# Designing a minibinder for a DUF551 domain-containing protein

A tryptophan in a loop is the most distinctive residue at this site on the target, a DUF551 domain-containing protein. The site also takes in hydrophobic strand residues and a proline-rich stretch near the C-terminus.

Target sequence: MAEYINREDVLKCLEYNTIQKPSANDVVSATLRVAREKVEKLPVAQEGALLSFWRDPDKDPPKVETEVLILFETACGGYGITTAHYEDGTVLSEKSKFYWEEIFEWGTYDEEHDDYLIPKGWWEYRYFNPEDVYNNRVDSPVVGWMPLPPKEVVKK

Starting binder, 65 residues: MFKNLSEEEREKLEEFLKPLAVAVMRKYGVDPNGYYIDEETYDKDFDYIVDEIVERLYEFLKSQQ

Predicted complex (target, then binder):
Amino acid sequence: MAEYINREDVLKCLEYNTIQKPSANDVVSATLRVAREKVEKLPVAQEGALLSFWRDPDKDPPKVETEVLILFETACGGYGITTAHYEDGTVLSEKSKFYWEEIFEWGTYDEEHDDYLIPKGWWEYRYFNPEDVYNNRVDSPVVGWMPLPPKEVVKK
Amino acid sequence: MFKNLSEEEREKLEEFLKPLAVAVMRKYGVDPNGYYIDEETYDKDFDYIVDEIVERLYEFLKSQQ
């Protein structure tokens, strides 16, 4: 039983997994099974080696525009893990390597460059398909991050 | 630091690494072996793939120490 994850946390996990590919339903099911089982089983602080992987997002933030793994607090008292990039409020949308849908609605206008500054925060770069890509703000507190492992970790 | 882990420490490490592996798989387009046909078949193959990724992820994290 996913005894530690309520319905809202499950729906959030589903949302995180639906942006990859049209056939993501099978992946979503497996991902949610693992995520449900793990949110309440995060390593104890006394396991110092395990905790050393998480870097402090306030003291040692990653470089902006760099996708990393994050640890965030869920609304229901557990933890979640996803990929995100950090923005410090200084990057213009046209200079970003990410696509920023409708930045004019919520970015800060920079008159000098006639462009919008990307709001400070943590952002998931999500896909539903190649034509439907956007950034979702991570509204939950980000309490840790670590470098995103290279693609070779998931290859054979 | 990670050498000679007890069985309990190893189990805790694996429980810690599995959700990381899932997040990494999600980011990199998921299925290293191709497309899945159904959820039951995918669940079996996915668990096996996750275990292999956990080992590689552990070696990666160790190399960052």
């Amino acid at each position: 039983m996913a005894e530690y994850i309520n319905r809202e946390d499950v729906l959030k996990c589903l949302e995180y997994n639906t942006i990859q590919k049209p056939s993501a339903n099978d992946v979503v099911s497996a991902t949610l099974r693992v995520a449900r089982e793990k949110v309440e089983k995060l390593p104890v602080a006394q396991e110092g080696a395990l905790l050393s992987f998480w870097r402090d997002p306030d003291k040692d933030p990653p470089k902006v525009e760099t996708e990393v793994l994050i640890l965030f607090e869920t609304a229901c008292g557990g933890y979640g893990i996803t990929t995100a990039h950090y923005e410090d409020g200084t990057v213009l949308s046209e200079k970003s390597k990410f696509y920023w849908e409708e930045i004019f609605e919520w970015g800060t206008y920079d008159e000098e460059h006639d462009d919008y500054l990307i709001p400070k925060g943590w952002w998931e770069y999500r896909y539903f398909n190649p034509e439907d890509v956007y950034n979702n703000r991570v509204d939950s507190p980000v309490v840790g991050w670590m470098p995103l492992p290279p693609k070779e970790v998931v290859k054979k | 630091m990670f050498k000679n882990l007890s069985e309990e420490e190893r189990e805790k490490l694996e429980e810690f690494l599995k959700p990381l592996a899932v997040a990494v798989m999600r980011k990199y387009g998921v299925d290293p072996n191709g497309y899945y046909i159904d959820e039951e078949t995918y669940d079996k193959d996915f668990d096996y793939i996750v275990d292999e990724i956990v080992e590689r992820l552990y070696e990666f994290l160790k190399s960052q120490q």

Every structure and outcome here is predicted, and none comes from a binding measurement.

In the binder's first helix, L20 rests against target W54, I81 and M146, while K27 forms a salt bridge with target E67. The second helix lies along target P149, P150, V153 and V154. Each step makes substitutions in the incumbent, the best design so far. Residues belong to the binder unless marked as the target's.

## Step 1: L20S+F60W

Q: What does L20S+F60W, one substitution in each helix, do?

A: The modelled interaction gets much weaker, and the starting design remains the incumbent. Serine removes most of the side chain covering target W54, I81 and M146, while tryptophan enlarges the ring on target P149 and P150. No reliable pose emerges, and neither substitution can be blamed alone.

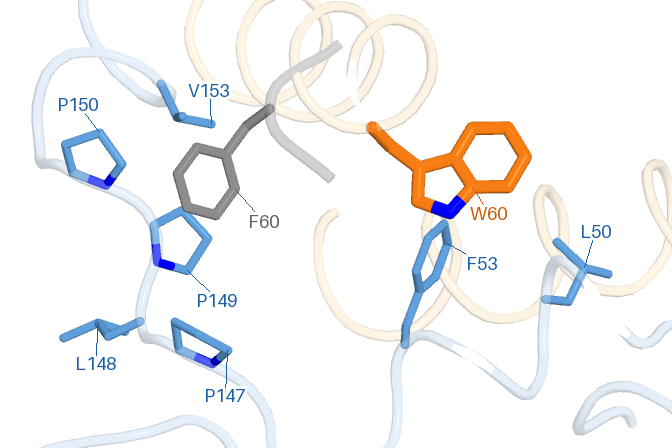
F60W is overlaid on the incumbent's pose, with the old side chain gray, the new one orange and target residues, including P149 and P150, blue. Only one of the repeated predictions is pictured each time, with dashes for its possible hydrogen bonds; the text counts only contacts that most of the models share.

## Step 2: K12R+Y42V

Q: How does K12R+Y42V compare with the incumbent?

A: It comes out far behind in the prediction and is dropped. Neither original residue steadily touches the target, and the variant cannot be placed confidently, so contacts do not explain the loss.

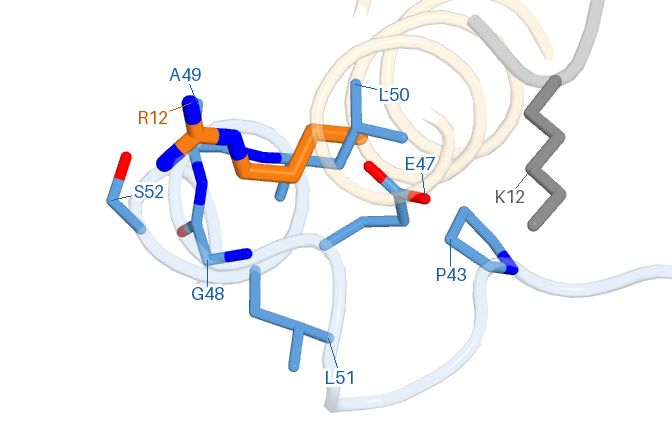
K12R is overlaid on the incumbent's pose near target E47, L50 and L51.

## Step 3: L13V+V24D

Q: What follows from L13V+V24D in the first helix?

A: The pair is computed to be very unfavorable and is discarded. In the incumbent, L13 touches target L50, and V24 sits among target L69, P149 and V154. Burying a carboxylate there is probably costly, though the variant gives no dependable pose to check.

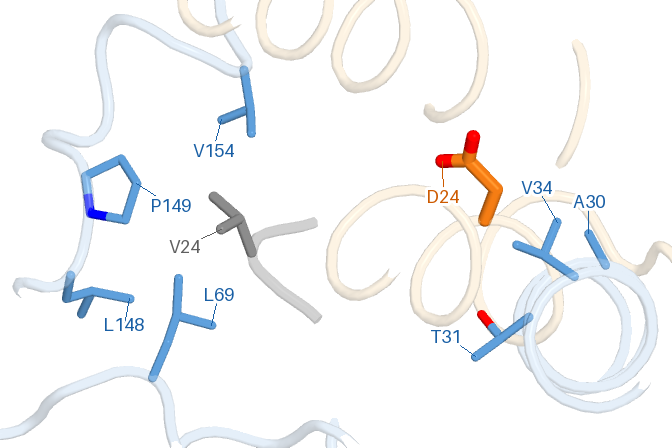
V24D is superimposed on the earlier pose with target L69, P149 and V154.

## Step 4: D31E+F60W

Q: Where does D31E+F60W leave the design?

A: It comes out ahead in the prediction and becomes the incumbent. Loop position 31 makes no lasting target contact before or after. W60 keeps the phenylalanine's contacts with target P149 and P150 and adds target V153, which L57 also reaches as the pose shifts. Aromatic faces suit proline rings, so the broader indole plausibly helps, although it is not tested alone.

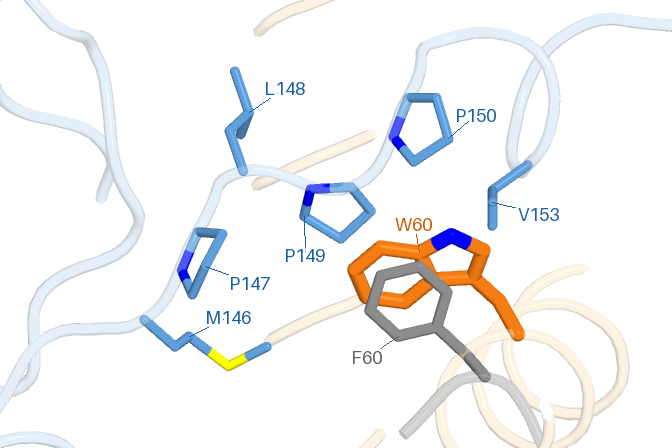
F60W is shown with target P149, P150 and V153.

## Step 5: F16Q+P19A+L20S+V24L

Q: How does the first helix take F16Q+P19A+L20S+V24L?

A: The modelled interaction gets much stronger, and all four substitutions enter the incumbent. Where F16 leaned on target W54, Q16 hydrogen-bonds to it and lies against target I81. A19 settles onto that isoleucine, which proline only grazed, and may also steady the helix. L24 brings more bulk to valine's partners, target L69, P149 and V154.

S20 only brushes the patch that leucine covered. The pose shifts, with L13 trading target L50 for L51. L20S and F60W, the pair from step 1, are now both present, so their effect appears to depend on the surrounding residues.

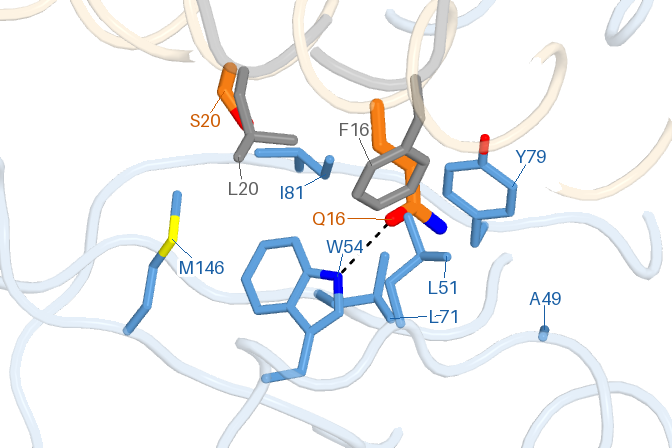
F16Q+L20S is shown with target W54, I81 and M146.

## Step 6: F2I+A23M

Q: What is the effect of F2I+A23M?

A: This variant is expected to be a much weaker binder, so the incumbent stays. F2 normally meets target F53, and A23 fits against target I81 and T82. Methionine may be too long for that space, but the model finds no convincing arrangement to inspect.

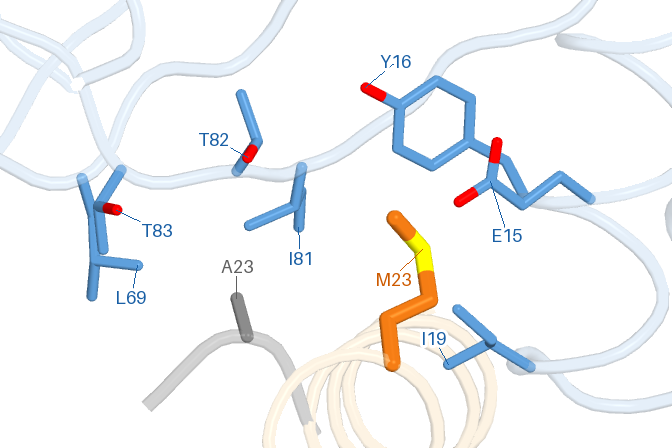
A23M is overlaid on the incumbent's pose beside target I81, T82 and T83.

## Step 7: E14L+E15G+Q16R+R56L

Q: How does E14L+E15G+Q16R+R56L fare?

A: It falls far behind in the prediction and is set aside. E14 and E15 have no steady target partners, but Q16 hydrogen-bonds to target W54, and R56 to the backbone of target V153 and V154. Leucine's side chain cannot make such bonds, and glycine may loosen the helix. The pose is uncertain, so both remain possible causes.

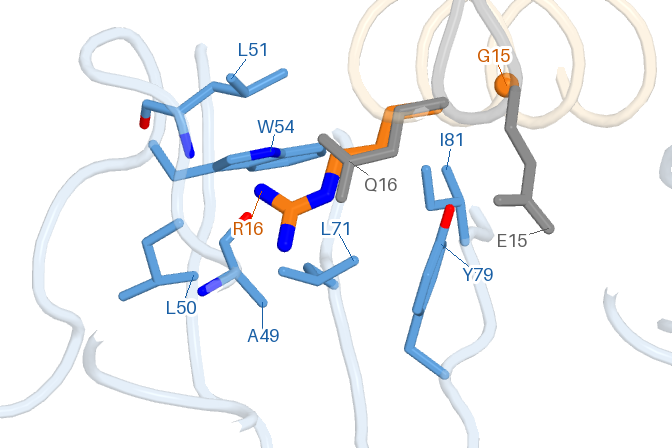
Q16R+E15G is laid onto the earlier pose near target L51, W54 and I81.

## Step 8: L13F+L24F+R56Y+L61M

Q: What happens with L13F+L24F+R56Y+L61M?

A: The set is computed to be strongly unfavorable and is not kept. In the incumbent, L13 and L61 share target F53, L24 nestles among target L69, P149 and V154, and R56 bonds to the target backbone. Rigid aromatic rings may crowd these sites, though no trustworthy pose confirms it.

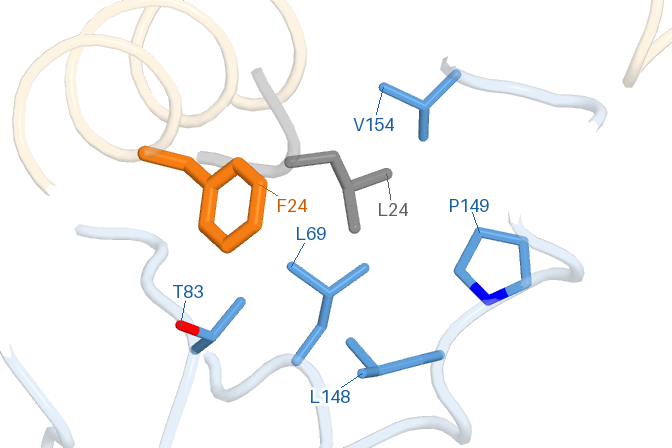
L24F is overlaid on the incumbent's pose among target L69, P149 and V154.

## Step 9: E9M+R26N

Q: Which way does E9M+R26N move the prediction?

A: The modelled interaction weakens sharply, and the incumbent holds. E9 only skims target L51, and R26 lies near the like charge of target R126. Removing that repulsion sounds helpful, yet the variant has no settled pose, and the contacts leave the result unexplained.

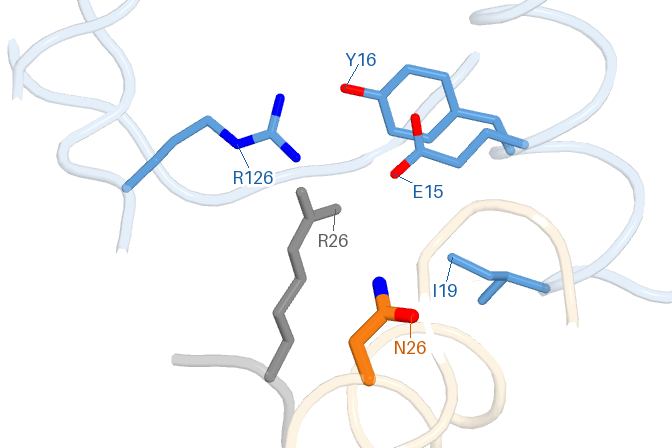
R26N is superimposed on the earlier pose near target Y16, I19 and R126.

## Step 10: L13I+K27R+I53V+L57K

Q: How does the design respond to L13I+K27R+I53V+L57K?

A: A much weaker binder is expected, and the variant is dropped. Three conservative substitutions alter residues touching target L51 and F53 (L13), target E67 and T83 (K27), and target V154 (I53). L57K puts a charge where leucine meets target P149 and V153. That is a plausible cause, unconfirmed without a reliable pose.

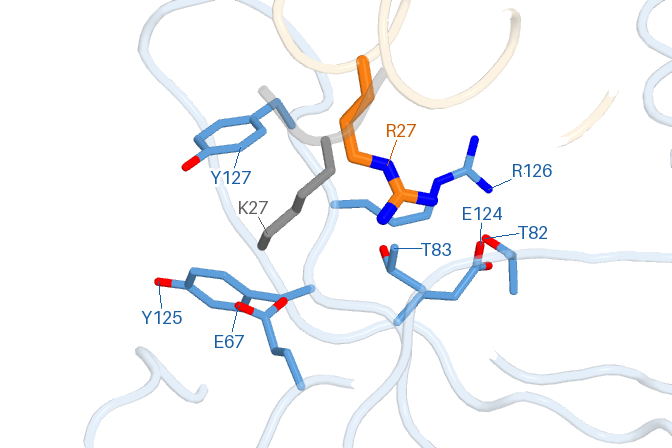
K27R is laid onto the incumbent's pose beside target E67, T83 and E124.

## Step 11: A19L+L24S

Q: What comes of A19L+L24S?

A: The pair comes out far behind in the prediction and goes no further. Leucine may overfill alanine's place against target I81, while serine offers little to the nonpolar target L69, P149 and V154. The binder's placement is unresolved, but as in step 3, a polar residue at 24 accompanies a large loss.

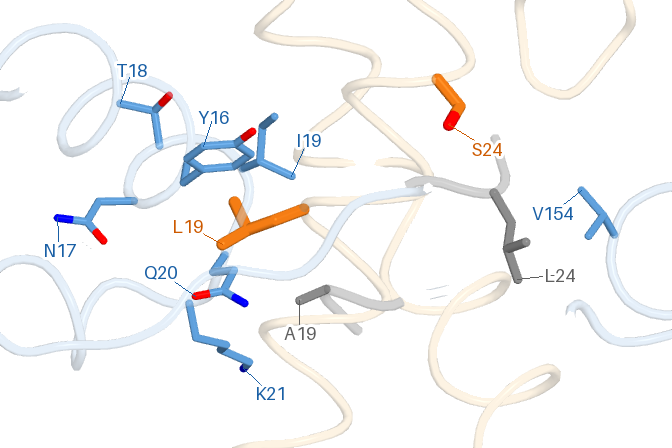
L24S+A19L is overlaid on the earlier pose with target Y16, I19 and V154.

## Step 12: Q16N+S20I+M25I+V30G

Q: How does Q16N+S20I+M25I+V30G compare?

A: It is computed to be unfavorable, leaving the incumbent in place. N16 keeps a hydrogen bond to target W54 and adds one to the backbone of target P43, while I20 presses against target F53, W54, L69 and I81. However, position 25 loses its faint touch on target V154, and position 30 gives up target K155. In the shifted pose, F2 also leaves target F53 and A23 leaves target T82. These losses may outweigh the gains.

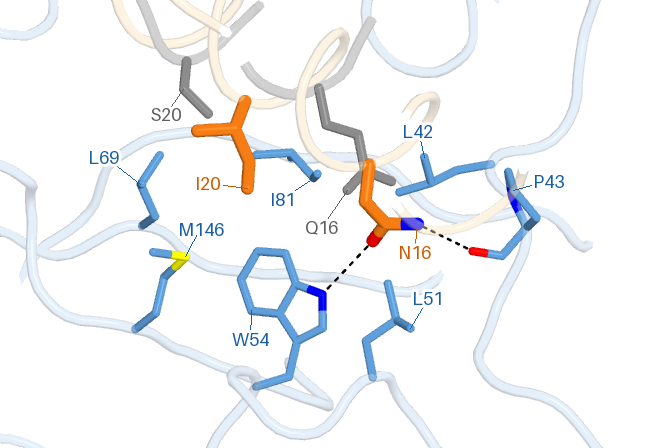
Q16N+S20I is shown with target P43, W54, L69 and I81.

## Step 13: E15I+L57W

Q: What does E15I+L57W do?

A: The modelled interaction gets far weaker, and neither substitution is kept. Position 15 still has no steady target partner. W57 retains target P149 but exchanges target V153 for L69 and M146, and A23 loses target I81 as the binder moves. The large ring may wedge the first helix out of place.

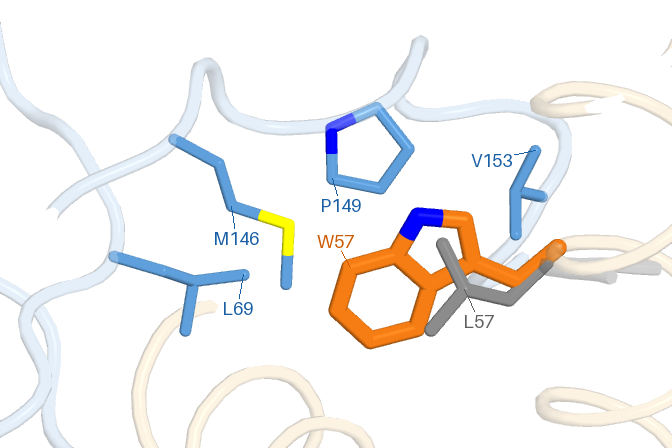
L57W is shown with target L69, M146 and P149, the old binder overlaid on the new pose.

## Step 14: K12M+L13M+R26Q+L57Y

Q: Where does K12M+L13M+R26Q+L57Y land?

A: It lands far behind in the prediction, so the incumbent continues. K12 has only glancing contacts and R26 sits near target R126, whereas L13 rests on target L51 and F53, and L57 on target P149 and V153. Reshaping those leucines may spoil their fit, but no clear pose emerges to show it.

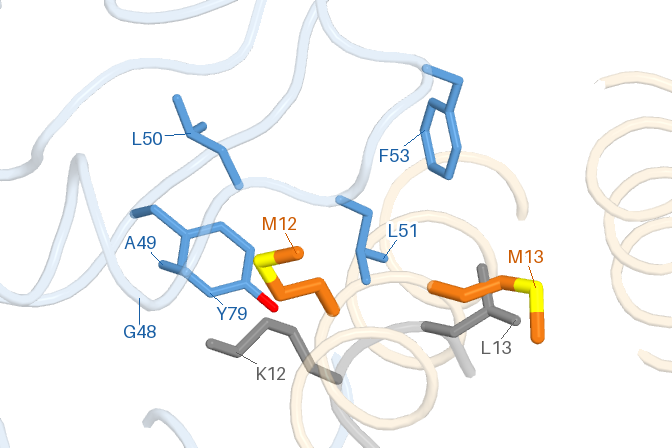
K12M+L13M is superimposed on the earlier pose near target A49, L51 and F53.

## Step 15: K18Q+K27H

Q: What results from replacing two lysines in K18Q+K27H?

A: The variant is expected to be a far weaker binder and is discarded. Position 18 lacks a steady target contact either way. H27 touches target E67, T83 and L148, but the salt bridge is gone, and Y28 slips off target K155. Histidine, shorter and mostly neutral, is probably a poor replacement for lysine opposite a glutamate.

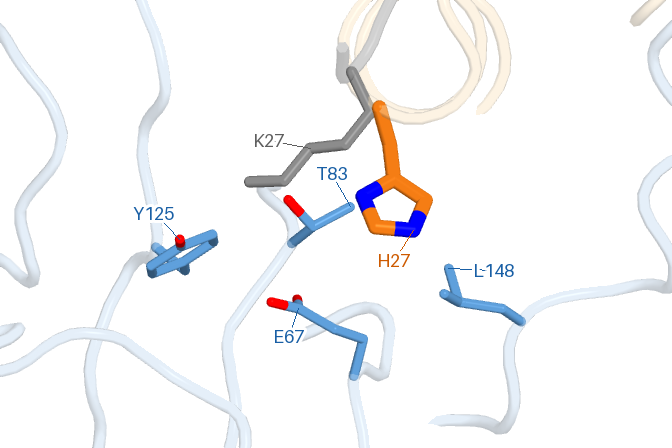
K27H is shown with target E67, T83 and L148.

## Step 16: V22A+A23T+R26D+I53F

Q: How does V22A+A23T+R26D+I53F turn out?

A: The combination is computed to be highly unfavorable and is not adopted. Aspartate could in principle attract target R126. However, V22A shortens a side chain touching target I19, A23T adds a branch against target I81 and T82, and I53F adds bulk at target V154. Poor fit may dominate, though the geometry is too uncertain to tell.

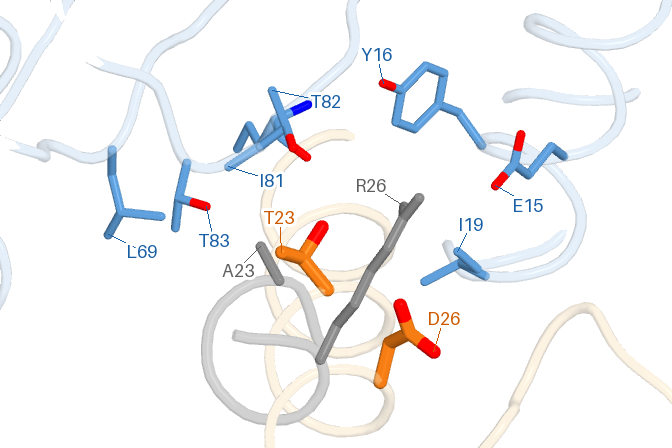
A23T+R26D is overlaid on the incumbent's pose near target I19, I81 and T82.

## Step 17: Q16Y+V22L

Q: What is predicted for Q16Y+V22L?

A: The modelled interaction becomes much weaker, and the incumbent stays. Y16 lies against target M146, giving up glutamine's hydrogen bond to target W54 and its contact with target I81. L22 loses valine's hold on target I19. As the pose shifts, F2 parts from target F53 and L13 from target L51, suggesting that the disruption spreads.

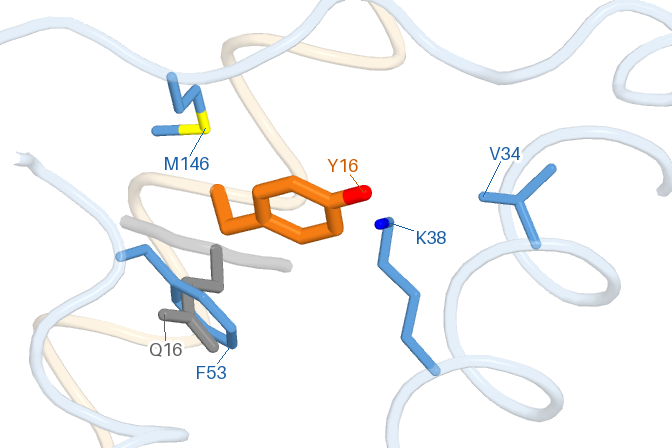
Q16Y is shown with target F53 and M146, the old binder overlaid on the new pose.

## Step 18: K12Y+E15Y+Y28Q+L57F

Q: How does K12Y+E15Y+Y28Q+L57F fare?

A: It comes out far behind in the prediction and is dropped. K12 and E15 have little or no target contact, but Y28 spreads across target K151, V154 and K155, and L57 meets target P149 and V153. Removing the ring at 28 or adding one at 57 could be responsible, and there is no credible pose to distinguish them.

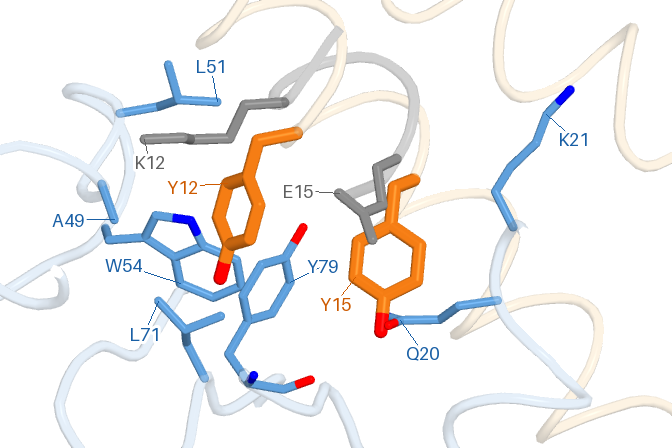
K12Y+E15Y is laid onto the earlier pose near target L51, W54 and Y79.

## What this target wants from a binder

The best design is that of step 5, carrying F16Q+P19A+L20S+V24L+D31E+F60W. Its interface is confidently modelled, and it is expected to be a much stronger binder than the starting design.

Final sequence: MFKNLSEEEREKLEEQLKASAVALMRKYGVEPNGYYIDEETYDKDFDYIVDEIVERLYEWLKSQQ

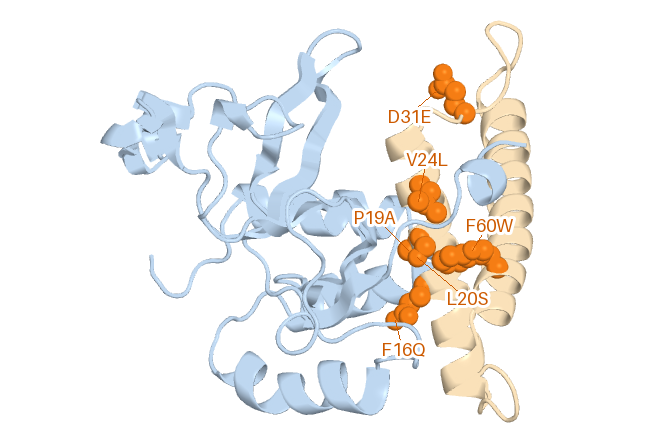
The final complex shows the target in pale blue, the binder in pale orange and side chains that differ from the start as orange spheres.

On the first helix, the predictions favor glutamine at 16 to hydrogen-bond with target W54, small residues at 19 and 23 against target I81, and lysine at 27 opposite target E67. They favor leucine at 24 among target L69, P149 and V154, with Y28 along the target's C-terminal end. On the second helix, they favor leucine at 57 and tryptophan at 60 over the target's proline-rich stretch, with R56 bonding to the target backbone. F2, L13 and L61 supply nonpolar contacts to target F53.

The predictions argue against polar or aromatic residues at 24, aromatic rings or lysine at 57, extra bulk at 19 and 23, and loss of the salt bridge at 27. Every step changes several residues, so these preferences are inferred from combinations, and any new contact has to be weighed against those lost when the binder shifts.